Mutating a helical minibinder against arsenate reductase

A cysteine, set in a loop between arginines, marked the site on arsenate reductase that this 67-residue minibinder faced. No binder described here was ever made or assayed, so all structures and binding effects are computed predictions.

Target sequence: MYKIIHNPRCRKSREALKILHEKKIKIQVLEYLKEPLTKNQFTEIISLLSDYDIERVLRKNELVYKEKYKNKVLNKEELVDAIYNHPILIERPIVFNEKVAIIARPAENILDLLKQ

Starting binder sequence: SNKEIYNALMDIIEELSDMMGDIDEIIERLERSGKGYSREIRELKKIKKEIDKIYDEAHELKKFFEN

Computed backbone of the complex, before any changes:
């Protein structure tokens, strides 16, 4: 069963969810800014992201990134810690299950995930 | 109400952050093209800098409406 890291205030997050609904994909919506995910849940997601998506998982234009993380190189554990402490930092949307995870930017990247 | 204004400012802040991300993506694509888009990249960075200034100001204004 797929899950989506979703922010309803984010247009691209809404677009991704719309594609999943139109394709009739069973999806669990995780509104991570309202219902915090655990550190283990973020670890799972980070472990499944490609190297390309790992480099893009932090929202570097956010105020907290500029204040606390600018010019730092973070390993995966530190990346999870940053996101857990400041959930606004995780790029959204992310679509994932137990085996795969992608950043759906553009939203059409979901289609590549669904080819399985 | 303060809550309504706070939420509207949060919407604006998140849209501004996404605009900056879109600009970053455009710049990356132009850099990868290898076609010498130096002026265009410089103008995009200028636009991003103005958006970032507005983003920062919106964050400062938001503080007055926090409960």
């Amino acid at each position: 069963m797929y899950k989506i890291i979703h922010n309803p205030r984010c247009r691209k997050s809404r677009e991704a969810l719309k594609i999943l609904h139109e394709k009739k994909i069973k999806i669990q919506v995780l509104e991570y800014l309202k219902e915090p995910l655990t550190k283990n849940q973020f670890t799972e997601i980070i472990s499944l992201l490609s190297d390309y998506d790992i480099e893009r998982v932090l929202r570097k234009n956010e105020l907290v990134y500029k204040e606390k993380y600018k010019n730092k190189v973070l390993n995966k554990e530190e990346l999870v810690d940053a996101i857990y402490n400041h959930p606004i930092l995780i790029e959204r949307p992310i679509v994932f299950n137990e085996k795969v995870a992608i950043i759906a930017r553009p939203a059409e990247n979901i289609l590549d995930l669904l080819k399985q | 109400s303060n809550k309504e204004i706070y939420n509207a400012l949060m919407d604006i802040i998140e849209e501004l952050s996404d605009m900056m991300g879109d600009i970053d993506e455009i710049i990356e694509r132009l850099e990868r093209s290898g076609k010498g888009y130096s002026r265009e990249i410089r103008e995009l960075k200028k636009i991003k800098k103005e958006i970032d200034k507005i983003y920062d100001e919106a964050h400062e204004l938001k503080k007055f409406f926090e409960n």

Around that cysteine, C10, the target presented the basic residues R9, K12, R59, R92 and R105, which the binder's first helix met with D11, E14, D18 and D22. The binder's second helix lay against the target's N61, E62, L63 and K66. Each round mutated the best design so far, called the parent sequence.

Round 1. With D18->K/D56->S/H59->V in place, the binder was predicted to bind far worse. D18 had formed salt bridges with target R59, R92 and R105, D56 had paired with target K66, and H59 had rested against target L63. The variant could not be placed reliably, but lysine among those arginines would probably be repelled.

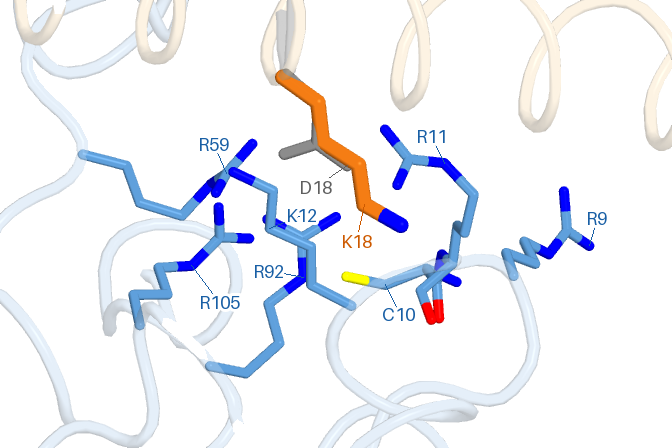
D18->K, overlaid on the earlier design's pose near target R59, R92 and R105, with the old side chain gray, the new one orange and target residues blue. Here and below, any dashes link polar atoms that lie close in one sampled model; only those that persist from model to model count as bonds in the text.

Round 2. As a result of D11->Q/M20->T/D52->E, predicted affinity fell. D11 and D52 had paired with target R9 and K66, while M20 had lain against target N61. No dependable binding mode emerged. Glutamine removed a charge, threonine shortened a side chain and glutamate lengthened one, and any of these might have mattered.

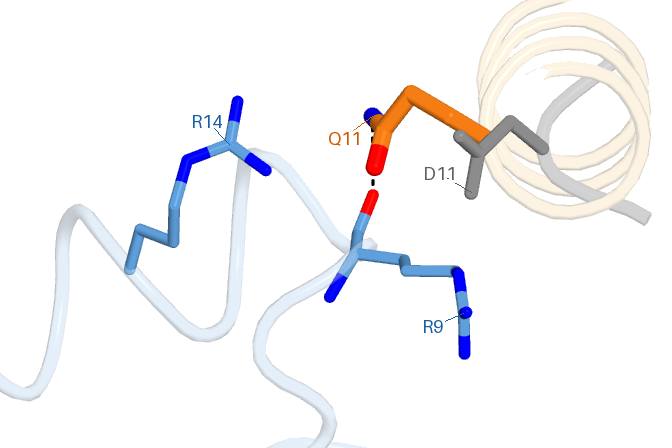
D11->Q with target R9 and R14.

Round 3. Grafting D11->A/D24->M/D52->T onto the parent sequence loosened its modelled grip. The old aspartates had formed salt bridges with target R9 and K66 and, from position 24, a hydrogen bond to target N61. The new placement was uncertain, though losing acids opposite a basic surface was a plausible cost.

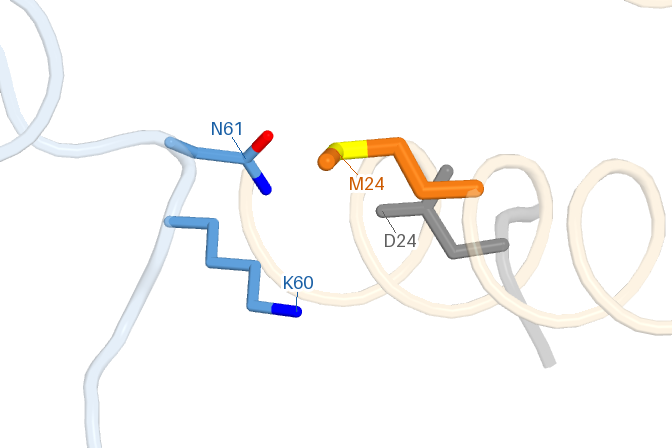
D24->M with target K60 and N61.

Round 4. D18->E was predicted to stabilize the complex and was carried forward. Glutamate kept the salt bridges to target R59, R92 and R105 and added one to K12, probably because its extra methylene extended its reach. The gain came despite its nearness to the target's acidic E91. Elsewhere, binder M10 settled against target R9, and binder E14 lost a hydrogen bond to target N7.

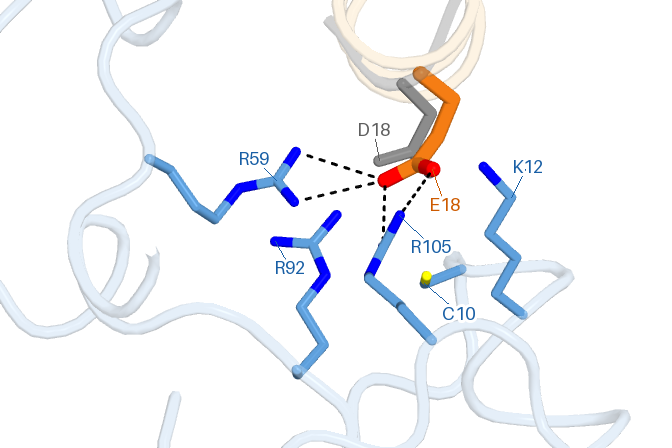
D18->E among target K12, R59, R92 and R105.

Round 5. For predicted binding, M10->D/S17->D/E18->Y was strongly detrimental. M10 had leaned on target R9, S17 had hydrogen-bonded to target R59 and E62, and E18 had engaged the basic cluster. With no trustworthy geometry to inspect, the likely problems were tyrosine's lack of charge and a new acid near target E62.

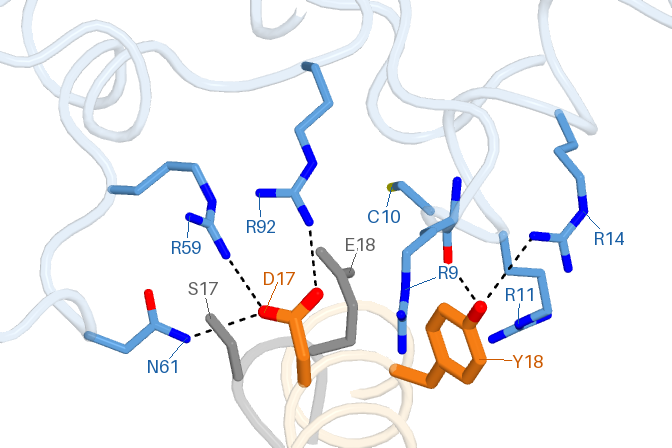
E18->Y and S17->D near target R59, N61 and R92.

Round 6. The prediction for E14->D/M20->E/D52->A was sharply reduced binding. E14 had lain along target R9 and paired with R92, a span that aspartate might not cover. The other mutations replaced the methionine against target N61 and removed an acid facing K66. The resulting complex was too uncertain to separate these effects.

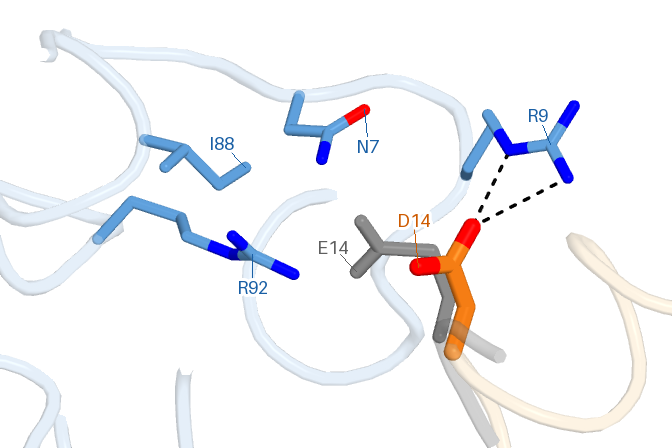
E14->D near target R9 and R92.

Round 7. Carrying S17->F alone, the binder was expected to bind much more weakly. The ring pressed against target R59, N61 and E62, replacing serine's hydrogen bonds, while neighboring binder E18 lost its salt bridges to target R59 and R92. Phenylalanine was probably too bulky here, gaining contact at its neighbor's expense.

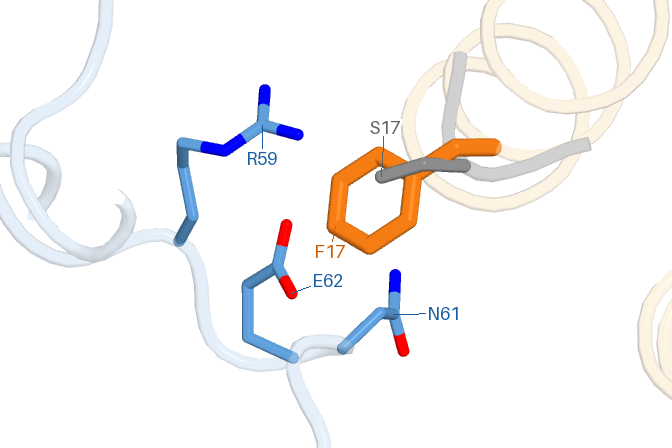
S17->F with target R59, N61 and E62.

Round 8. M10->G/D52->N/Y55->N brought a steep drop in computed affinity. Y55 had covered target E62 and L63 and hydrogen-bonded to both, a reach that asparagine probably lacked. Glycine removed the side chain against target R9, and N52 had no charge to offer target K66. No convincing arrangement was found, so the blame could not be divided.

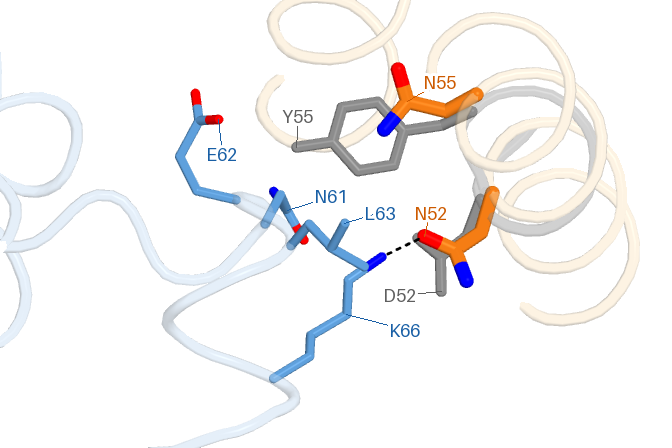
Y55->N and D52->N near target E62, L63 and K66.

Round 9. Introducing D22->G/D24->S/E28->I greatly loosened the predicted grip. These acids had engaged target K12, N61 and R56, respectively. The variant's position remained unresolved, but it had given up considerable negative charge, and glycine also tends to weaken a helix.

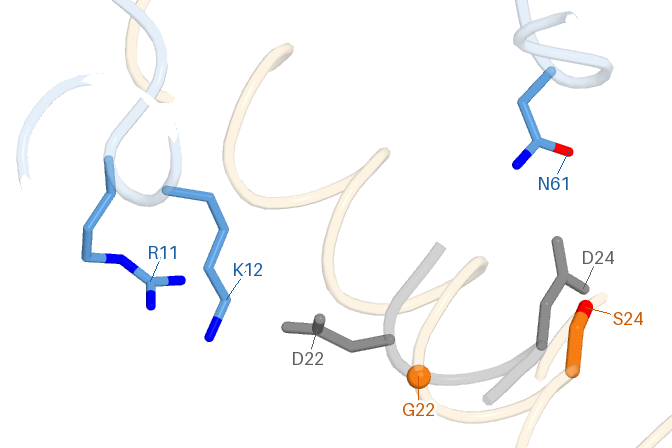
D22->G and D24->S near target R11, K12 and N61.

Round 10. D11->N/E18->Q/M20->Q was modelled as highly destabilizing for binding. The amides at 11 and 18 resembled the old acids in shape but could not form their salt bridges to target R9 and the basic cluster. This suggested that charge mattered, although the variant had no reliable orientation and also changed the residue against target N61.

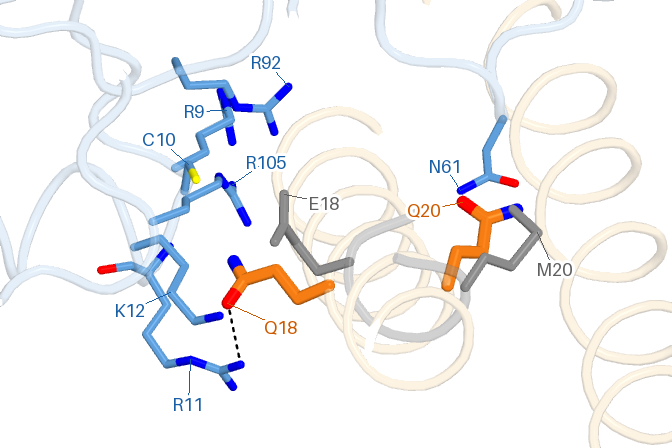
E18->Q and M20->Q near target K12, N61, R92 and R105.

Round 11. E15->L/E18->R/E28->D was very detrimental to expected binding. E15 had no persistent target partner, and E28 had paired with target R56. The new contacts could not be established, but arginine at 18, facing the target's own positive charges, was the leading suspect.

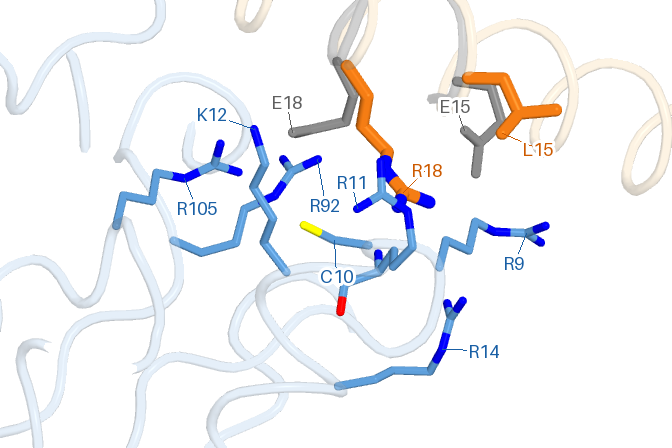
E18->R and E15->L, overlaid on the earlier design's pose near target K12, R92 and R105.

Round 12. For D11->T/E15->P/Y55->F, the prediction was much weaker binding. T11 only grazed target R9, and binder N7 and M10 lost hold of that arginine too. F55 still covered target E62 and L63, but without tyrosine's hydrogen bonds. P15 had no lasting target contact and may have distorted the first helix. New salt bridges from binder D22 and E25 to target R11 and K12 did not compensate.

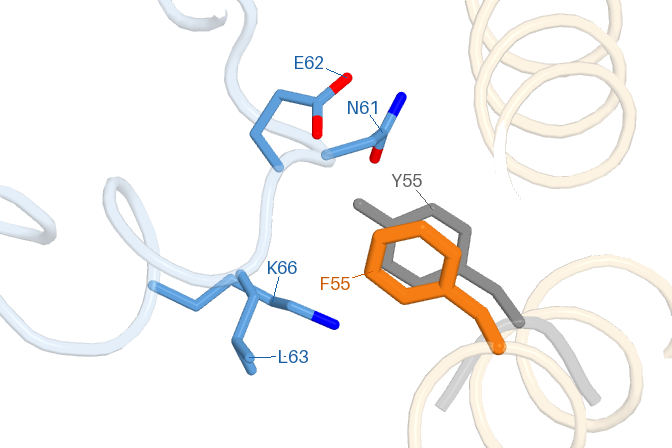
Y55->F near target E62 and L63.

Round 13. With S17->V/G21->T/Y55->Q, the binder was predicted to bind better, and this became the parent sequence. V17 traded serine's hydrogen bonds for packing against target N61 and E62. T21 hydrogen-bonded to target N61, which glycine had only brushed, and Q55 left target E62 and L63 to bond with the N61 backbone. Binder E18 lost target R92 but, unlike in round 7, kept R59. Closer engagement of N61 plausibly explained the gain, though no single mutation could be credited.

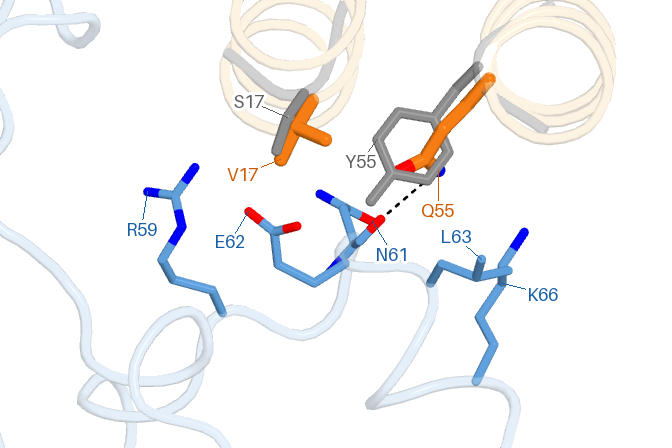
Y55->Q and S17->V around target N61, E62 and L63.

Round 14. Following N7->D/D24->N/D56->Y, computed affinity declined. D7 kept a backbone hydrogen bond to target R9 and added a salt bridge. However, N24 scarcely reached target N61, and Y56 exchanged the salt bridge to target K66 for contact with L63. Binder K48 and E28 also let go of target N61 and R56. Together, the losses apparently outweighed the new charge pair.

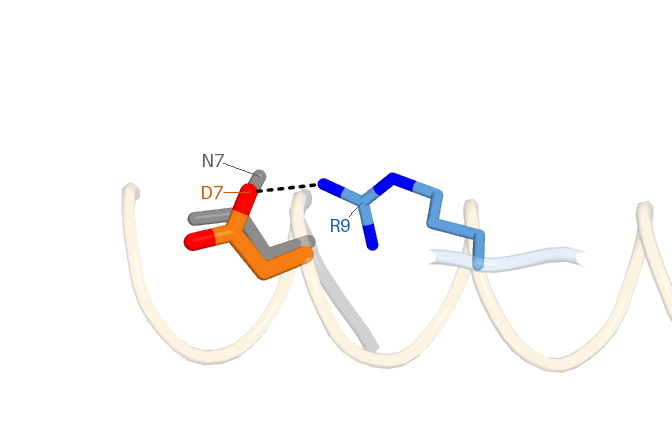
N7->D with target R9.

Round 15. Adding E14->K/D52->E/D56->Y severely weakened the modelled grip. E14 had touched target R9 and C10 and paired with R92, whereas K14 put positive charge beside R9, and binder N7 and M10 lost their contacts there. E52 kept the salt bridge to target K66 without the packing, and Y56 again turned to L63. Binder E18, E25 and Q55 gained bonds to target R92, R105 and K66, respectively, but disruption around R9 probably dominated.

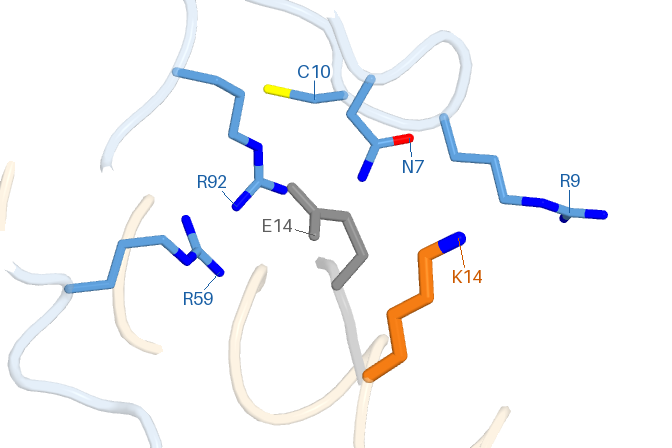
E14->K near target R9, C10 and R92.

Round 16. M10->L/E50->R/E57->A was computed to stabilize binding and was kept. Leucine lay against target R9 as methionine had, positions 50 and 57 had no regular target contact before or after, and binder E28 lost its salt bridge to target R56. The contacts did not explain the improvement.

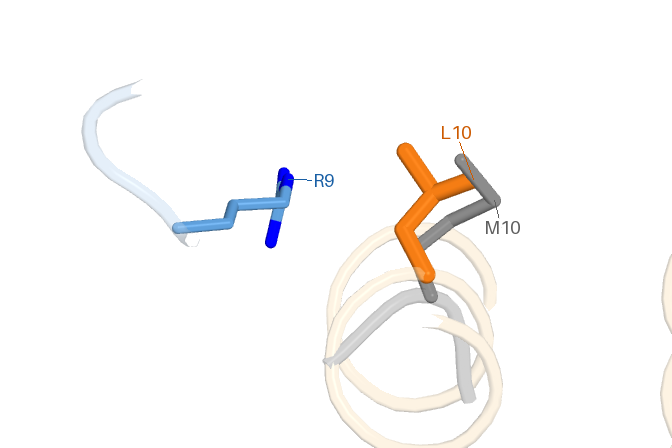
M10->L with target R9.

The round 16 design was the best overall, combining M10->L/S17->V/D18->E/G21->T/E50->R/Y55->Q/E57->A. It was predicted to bind far better than the starting binder, with a confidently modelled interface.

Final binder sequence: SNKEIYNALLDIIEELVEMMTDIDEIIERLERSGKGYSREIRELKKIKKRIDKIQDAAHELKKFFEN

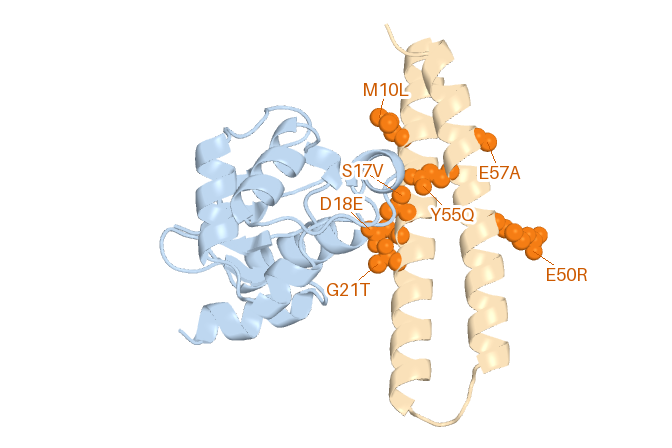
The final complex, with the target pale blue, the binder pale orange and side chains that differ from the start as orange spheres.

The predictions favored a first helix with acids aimed at the target's basic residues: D11 at R9, E14 at R92, D22 at K12, and E18 at K12, R59 and R105. The clearest preference was for glutamate over aspartate at 18. Target R9 was also held by the binder's polar N7 and nonpolar L10.

Around target N61, the favored binder offered packing from a compact V17 and from M20, with hydrogen bonds from T21, D24, K48 and Q55. On its second helix, D52 and D56 paired with target K66, and H59 rested against target L63.

The predictions disfavored a bulky ring at 17. They also went against variants with positive charge at 14 or 18, proline in the first helix, or neutral replacements for the acids at 11, 18, 22, 24, 52 and 56, although those mutations were only tried in combinations.